# Nanobody replacements at the surface of RsfS

The surface this nanobody covers lies across the strands, neighbouring helices and loops of ribosomal silencing factor RsfS from Alphaproteobacteria. It mixes aromatic and aliphatic side chains with polar and charged ones.

Target sequence: MHRLVMTSLDDDQAVEAVSIPLAGKSSIADYMVIASGRSTRQVASMATKLAEKIKAECGCIVRIEGLPAADWVLLDAGDIIIHLFRPEVRSFYNLERMWQFGEAPAASAATPQA

Starting nanobody: QVQLVESGGGLVQAGGSLRLSCAASGSLDSKYALGWYRQAPGKQRELVAAINGNGKAHYADSVKGRFTISRDNAKNTVYLQMNSLKPGDTAVYYCNLKDLSSVLLKAYWGQGTQVTVSS

Predicted complex (target, then binder):
Amino acid sequence: MHRLVMTSLDDDQAVEAVSIPLAGKSSIADYMVIASGRSTRQVASMATKLAEKIKAECGCIVRIEGLPAADWVLLDAGDIIIHLFRPEVRSFYNLERMWQFGEAPAASAATPQA
Amino acid sequence: QVQLVESGGGLVQAGGSLRLSCAASGSLDSKYALGWYRQAPGKQRELVAAINGNGKAHYADSVKGRFTISRDNAKNTVYLQMNSLKPGDTAVYYCNLKDLSSVLLKAYWGQGTQVTVSS
Repeated sequence: MHRLVMTSLDDDQAVEAVSIPLAGKSSIADYMVIASGRSTRQVASMATKLAEKIKAECGCIVRIEGLPAADWVLLDAGDIIIHLFRPEVRSFYNLERMWQFGEAPAASAATPQA
Repeated sequence: QVQLVESGGGLVQAGGSLRLSCAASGSLDSKYALGWYRQAPGKQRELVAAINGNGKAHYADSVKGRFTISRDNAKNTVYLQMNSLKPGDTAVYYCNLKDLSSVLLKAYWGQGTQVTVSS
């Protein structure tokens, strides 16, 4: 599943796709994937294509939130959580700071460190 | 579970001002991003303004310079100051909270408050 997700985002020309392993940070999923689209149309298209591919290959139901606005789209594929953003929205939420740098809530710390 | 209650909507003439308030049932700390969305009849819901736990604000281009978002963590309240209102600002305004410490970016929504701008 993880390789499928990363390949699909690359094929759709996602901007700055990153994968964050959640081991030791959260038991909800194995990975959090974050990527950007250059437009709301690209964000929506990437989300729809991902959900179809995951269902077809893995038989997994994917929950999608954030359509049709597509300034932020969340895909919950169970083992992988995918966040697709427009670039300005991605910078505003800054999930990489929370999850990539060890500021995750596994220690119940909610305050980001600068 | 967080509950959000909007207030401050109403009828106002073009060029006027309104201040929307959104009271949260829980503590507002740096792990929450708060925002205002609006939905006009027959339109899709759109982001108006958002403020993160560090106090950075983001605005839709259509409201930059006219609207200001702020948060008062001591009162568990977020505000939207709306100045120089136009008839095109007429919509139901929704308060939104996103839990940035949630892997799923869990979101909570208020029930909305009507803003009507007459010409």

All structures and binding effects here are computed predictions, untested by any assay. Numbering runs sequentially along each chain rather than following an antibody scheme. Each candidate is made from, and compared with, the parent, meaning the best design so far. The starting nanobody cannot be placed reliably on the target.

## Candidate 1: S30A, A50L, N52Y, L100W

Combining S30A, A50L, N52Y and L100W gives a poorer predicted binder. The replacements span all three binding loops (CDRs) and mostly add bulk. Neither design has a dependable pose, so contacts cannot explain the result. The parent stays.

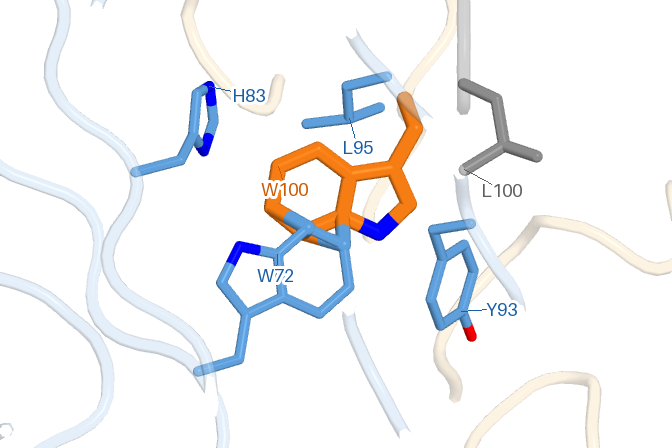
L100W, with the old side chain in gray, the new one in orange, and target Trp72, His83, Tyr93 and Leu95 in blue. These views use one predicted model apiece and draw its polar contacts as dashes; the text goes by what most predictions agree on, which may be fewer bonds.

## Candidate 2: H58R, S102V

With H58R and S102V, the modelled interface improves. A credible pose emerges, in which Arg58 of CDR2 rests against target Phe92 and Val102 of CDR3 grazes target Trp99. Both may help cover aromatic surface, but their contributions cannot be separated. This becomes the parent.

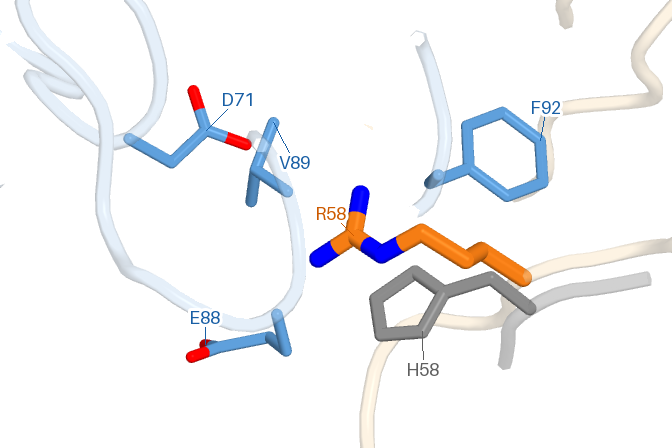
H58R beside target Asp71, Glu88, Val89 and Phe92.

## Candidate 3: K98M

K98M alone makes a poorer predicted binder and is dropped. In CDR3, Lys98 lies against target Trp72, whereas methionine leaves the pose uncertain. Methionine is similarly long and flexible, which suggests that lysine's charged tip matters.

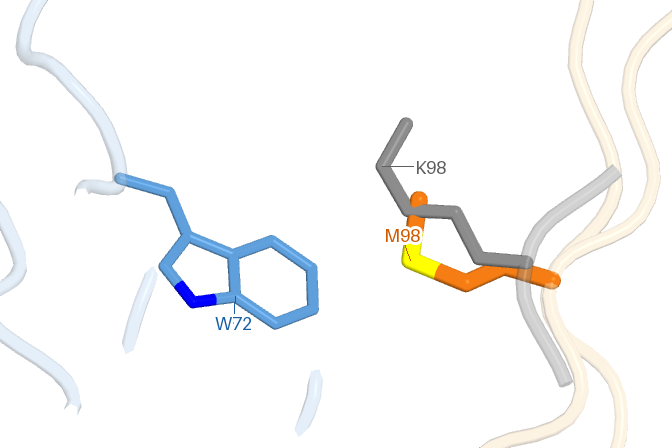
K98M next to target Trp72.

## Candidate 4: R58Y

R58Y leaves predicted binding about the same. Arginine meets only target Phe92, while tyrosine also reaches target Glu88 and Val89. Framework Tyr37 and Leu47 pick up target Asp71, the former with a hydrogen bond. The wider contact brings no clear benefit, and Arg58 stays.

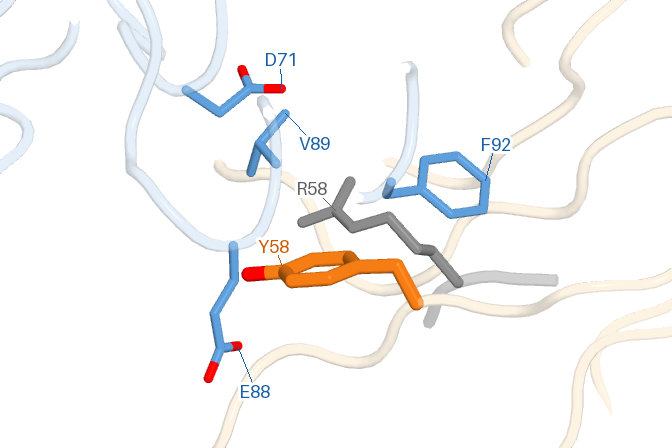
R58Y with target Asp71, Glu88, Val89 and Phe92.

## Candidate 5: L104I

L104I yields a comparable predicted binder. Isoleucine keeps this CDR3 position against target Ile28 and Ile81 but loses target Asp76, and binder Leu105 leaves target Leu74. Keeping the nonpolar pair covered may be enough here. The parent is unchanged.

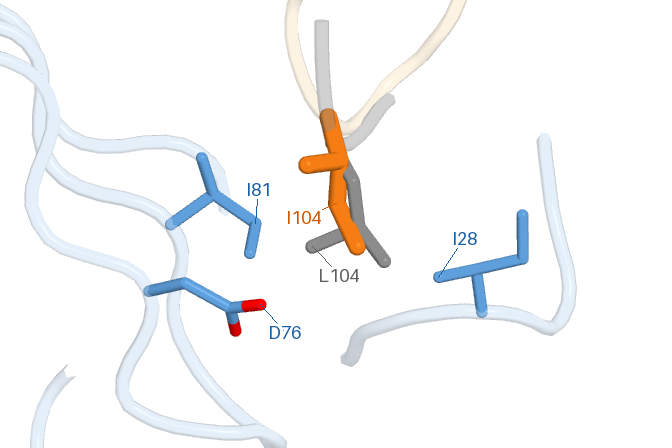
L104I near target Ile28, Asp76 and Ile81.

## Candidate 6: N52D, V102S, L104R, L105P

After N52D, V102S, L104R and L105P, the modelled interface deteriorates sharply. In the parent, Asn52 hydrogen-bonds to the backbone of target Phe92, and Leu104 and Leu105 cover a patch including target Ile28, Ile81, Trp72 and Leu74. No reliable pose remains. Trading those leucines for a charge and a proline is a plausible cause, though untested separately. None is kept.

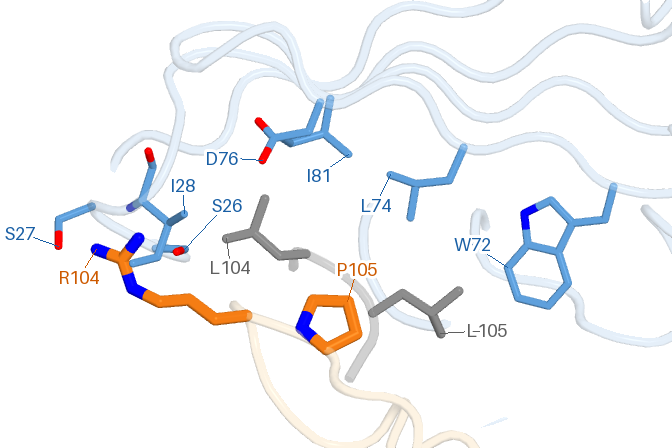
L104R and L105P, overlaid on the parent's pose, near target Ile28, Trp72, Leu74, Asp76 and Ile81.

## Candidate 7: N54D, A57T, R58L, A107Q

N54D, A57T, R58L and A107Q together make a better predicted binder. The pose shifts, and Leu58 spans target Glu88, Val89 and Phe92, although Leu105 loses target Leu74. Asp54 and Thr57 only brush target Arg97 and Phe92, respectively, and Gln107 finds no lasting partner. Leucine plausibly suits this helix surface, but the gain belongs to the set, which is carried forward.

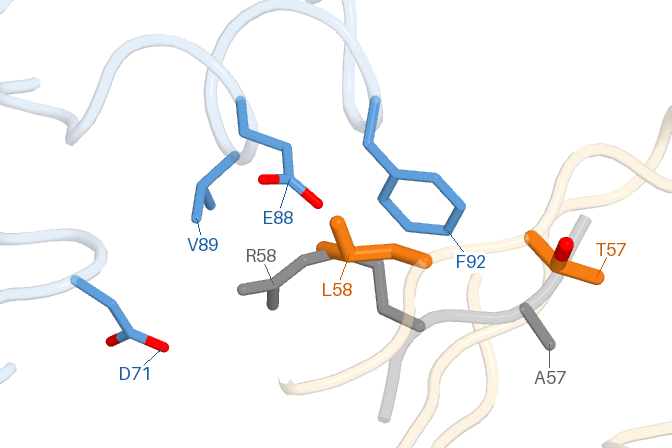
R58L and A57T alongside target Asp71, Glu88, Val89 and Phe92.

## Candidate 8: K98E, V103L, L104I, L105N

K98E, V103L, L104I and L105N produce a much poorer predicted binder and are discarded. Glu98 keeps target Trp72 but loses target Tyr93, and Ile104 loses target Ile28. Leu103 adds target Leu22 and Ile81. The reversed charge at 98 and polar Asn105 against target Trp72 may outweigh that extra packing.

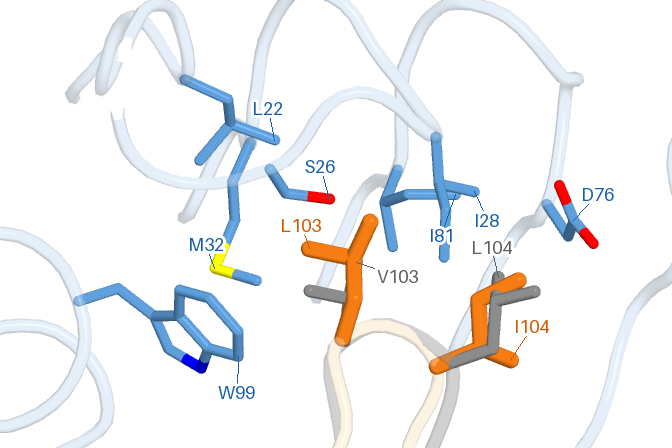
V103L and L104I among target Leu22, Ile28, Asp76, Ile81 and Trp99.

## Candidate 9: L58V, L104M

With L58V and L104M, the modelled interface deteriorates markedly. The shorter Val58 holds target Phe92 but gives up target Glu88 and Val89, while Met104 keeps leucine's partners. Binder Val103 trades target Ile28 for target Met32 and Ile81, and binder Lys31 leaves target Met98. Reduced helix coverage may contribute. The parent stands.

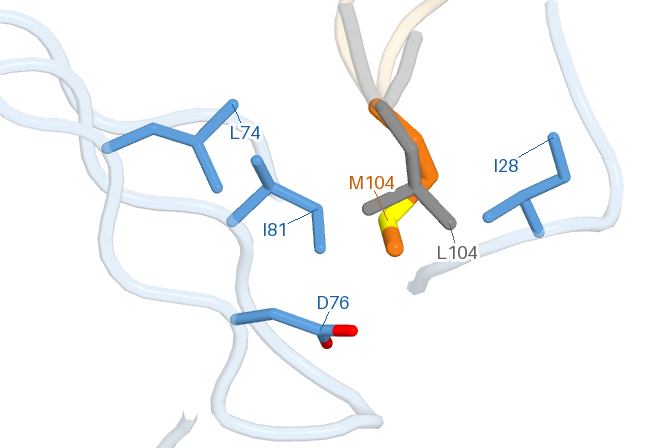
L104M beside target Ile28, Leu74, Asp76 and Ile81.

## Candidate 10: D54A, T57S, L58Y, L104Y

The candidate carrying D54A, T57S, L58Y and L104Y is a poorer predicted binder and is set aside. Tyr58 preserves leucine's contacts, but Tyr104 retains only target Ile28, perhaps because a rigid ring fits badly there. As the pose moves, binder Tyr37 gains a hydrogen bond to target Asp71, while Asn52 loses its bond to the target backbone.

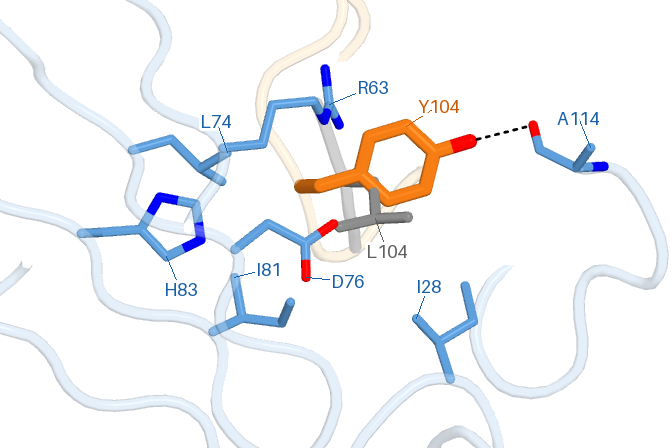
L104Y with target Ile28, Leu74, Asp76, Ile81 and His83.

## Candidate 11: L104M

L104M by itself gives a poorer predicted binder, so Leu104 stays. Methionine still meets target Ile28, Asp76 and Ile81, and the mixed gains and losses elsewhere offer no clear explanation. Ordering a more flexible side chain may carry a cost. The drop is milder than in candidate 9, implying that L58V added to the loss there.

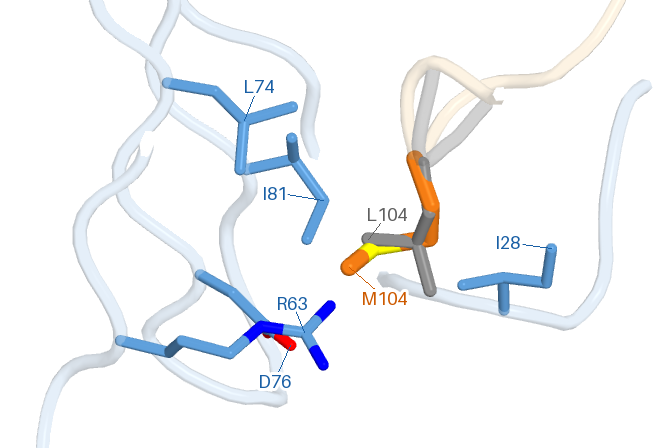
L104M near target Ile28, Arg63, Leu74, Asp76 and Ile81.

## Candidate 12: A50Y, S101R, V103I, L105G

Under A50Y, S101R, V103I and L105G, the modelled interface deteriorates severely. The parent sets Ala50 against target Phe92, Val103 against target Ile28 and Trp99, and Leu105 against target Trp72, but the candidate cannot be placed with confidence. Tyrosine may crowd the first site, while glycine removes a packing side chain. The set is dropped.

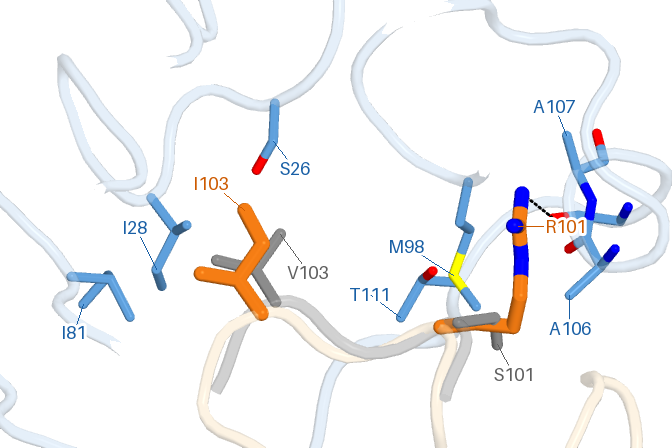
V103I and S101R near target Ser26, Ile28, Ile81 and Met98.

## Candidate 13: K98F, L104I

Pairing K98F with L104I makes a poorer predicted binder. Phe98 retains target Trp72 and Tyr93, but Ile104 loses target Asp76 and Ile81. A new hydrogen bond from the binder's Leu100 backbone to target Trp99 does not compensate. L104I was neutral in an earlier parent, which tentatively points to the loss of lysine. Neither is kept.

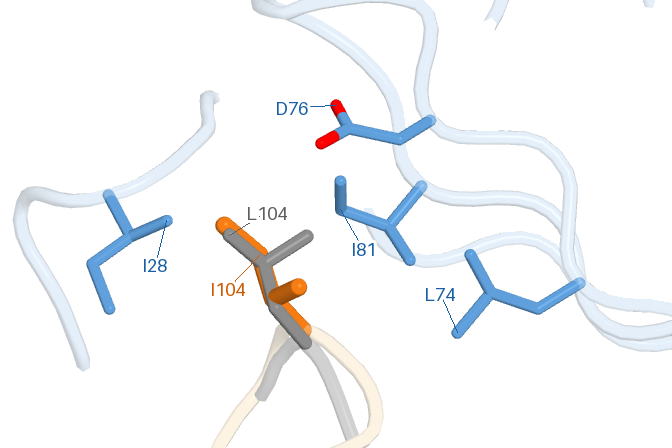
L104I beside target Ile28, Leu74, Asp76 and Ile81.

## Candidate 14: N52D, L58V, L104M, K106P

With N52D, L58V, L104M and K106P, the modelled interface improves, giving a new parent. A shift in pose brings binder Ala33 onto target Phe92 and binder Tyr37 onto target Ala69, with a hydrogen bond to target Asp71. Asp52 stays against target Phe92 without the backbone bond, Val58 loses target Val89, and Met104 keeps leucine's partners.

L58V and L104M fared badly as a pair, so N52D, K106P or both account for the reversal. Pro106 makes no persistent contact but might stiffen CDR3 in a useful shape.

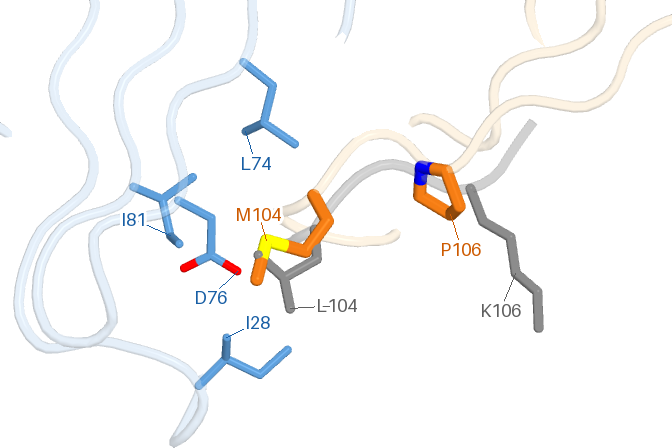
L104M and K106P with target Ile28, Leu74, Asp76 and Ile81.

## Candidate 15: A33L, A50D, L100R, V102N

A33L, A50D, L100R and V102N give a far poorer predicted binder and are not kept. In the parent, both alanines touch target Phe92 and Leu100 leans on target Tyr93. The candidate has no trustworthy pose, possibly because it forces bulk and charge against these rings.

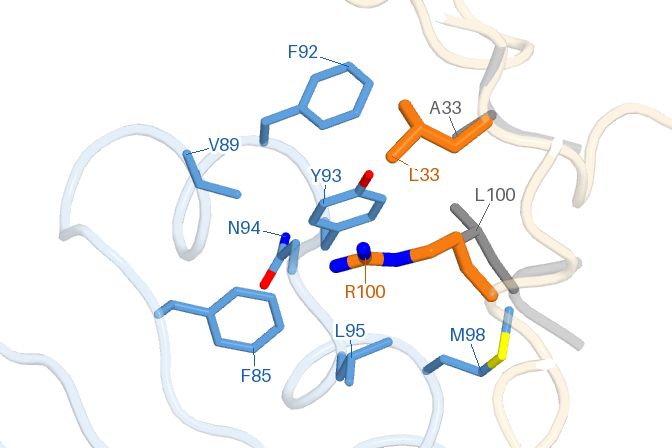
L100R and A33L, superimposed on the parent's pose, near target Phe92, Tyr93, Leu95 and Met98.

## Candidate 16: V103R, L105M

Following V103R and L105M, the modelled interface deteriorates greatly. Val103 nestles among target Leu22, Met32, Ile81 and Trp99, its backbone hydrogen-bonded to target His83. Arg103 keeps only Ile81 of these, and forms a salt bridge with target Asp76 and other bonds to the target backbone. Met105 retains leucine's partners, but Lys98 loses its hydrogen bond to target Tyr93. The new polar contacts apparently cannot repay the lost nonpolar packing. The parent stays.

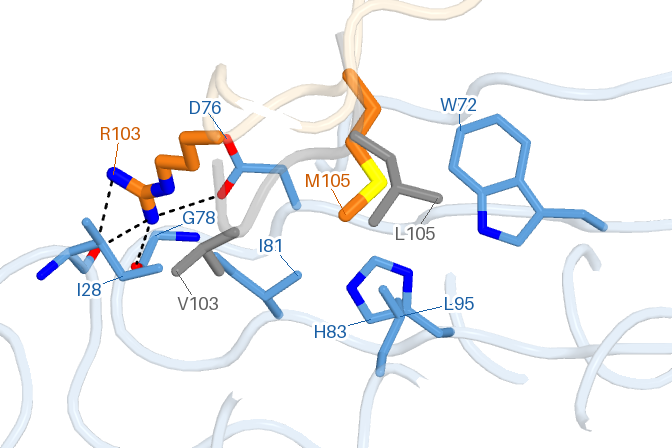
V103R and L105M among target Ile28, Trp72, Asp76, Ile81 and His83.

## Candidate 17: A50S, K98M

A50S with K98M is a much poorer predicted binder and is discarded. The pose becomes uncertain. Methionine cannot reproduce lysine's hydrogen bond to target Tyr93, and serine puts a hydroxyl where alanine met target Phe92. The result echoes candidate 3, though A50S may share responsibility.

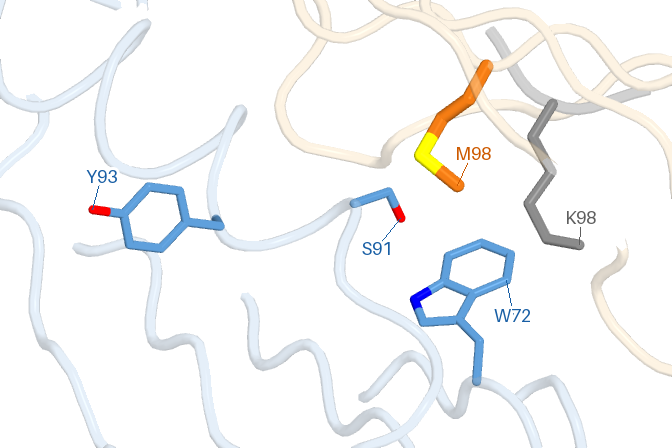
K98M with target Trp72, Ser91 and Tyr93.

## Candidate 18: K31F, L105K

With K31F and L105K, the modelled interface deteriorates steeply. Phe31 in CDR1 keeps target Met98 and adds target Pro105. Binder Lys105 hydrogen-bonds to the backbone of target Trp72 but gives up target His83 and Leu95, and the bond from Lys98 to target Tyr93 disappears. A charge probably suits leucine's niche poorly. Neither replacement is retained.

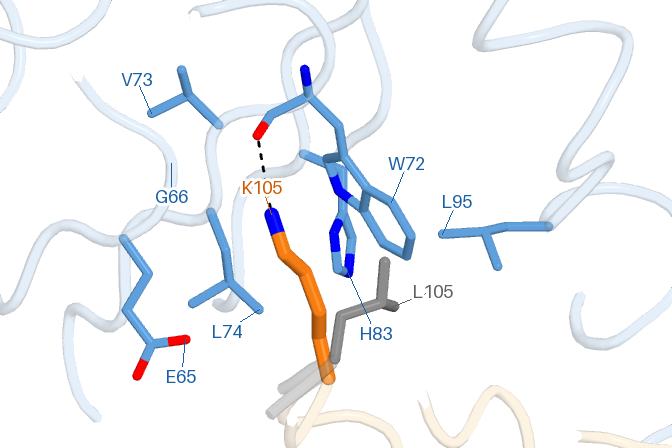
L105K beside target Glu65, Trp72, Leu74, His83 and Leu95.

## Candidate 19: S30G

S30G makes a better predicted binder and is kept. Neither serine nor glycine at this CDR1 position touches the target consistently, so contacts do not explain the gain. Glycine may let the loop adopt a more favourable backbone shape.

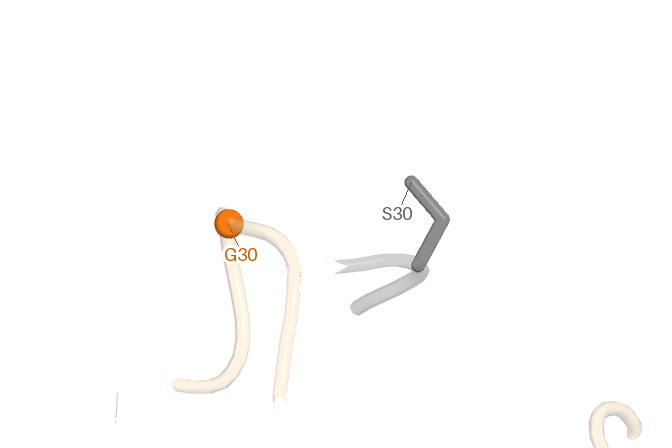
S30G, with the parent overlaid on the new pose and no target residue near enough to draw.

## The resulting design

Candidate 19 is the best overall, a far better predicted binder than the start, with a confidently modelled interface. It carries S30G, N52D, N54D, A57T, H58V, S102V, L104M, K106P and A107Q.

Final nanobody: QVQLVESGGGLVQAGGSLRLSCAASGSLDGKYALGWYRQAPGKQRELVAAIDGDGKTVYADSVKGRFTISRDNAKNTVYLQMNSLKPGDTAVYYCNLKDLSVVMLPQYWGQGTQVTVSS

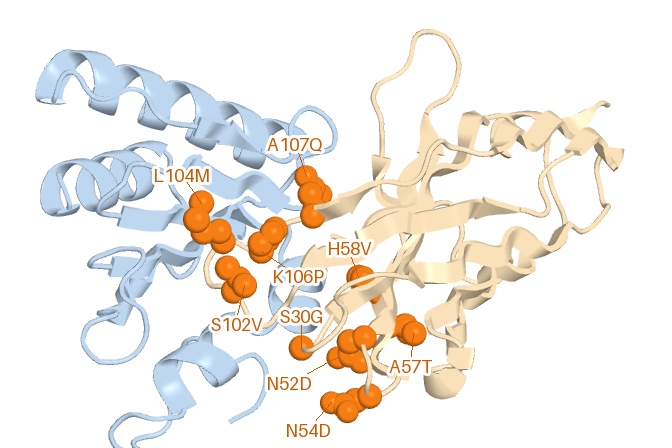
The whole final complex, with the target pale blue, the binder pale orange and side chains that differ from the start as orange spheres.

## What RsfS wants from a binder

The predictions favour a largely nonpolar CDR3 over the target's strands and adjoining helices. Val103 sits among target Leu22, Met32, Ile81 and Trp99, with a backbone bond to target His83. Leu105 covers target Trp72, His83, Tyr93 and Leu95, and Leu100 also meets target Tyr93. Position 104 suits a nonaromatic, hydrophobic side chain against target Ile28 and Ile81, with methionine succeeding only alongside other replacements. At 98 the preference is for lysine, which both lies against target Trp72 and hydrogen-bonds to target Tyr93.

Target Phe92 is the other anchor, surrounded by the binder's small Ala33 and Ala50 together with Asp52, Lys56 and Val58. Position 58 accepts several side chains, depending on context. Lys56 hydrogen-bonds to the target backbone, and framework Tyr37 to target Asp71. Gly30, and possibly Pro106, may help through loop shape.

The predictions disfavour replacing Lys98. They also disfavour combinations that enlarge Ala33 or Ala50, put charge at 100 or 103–105, or swap Leu105 for glycine, proline or asparagine. An added hydrogen bond or salt bridge does not by itself make a better predicted binder, especially when nonpolar packing is lost.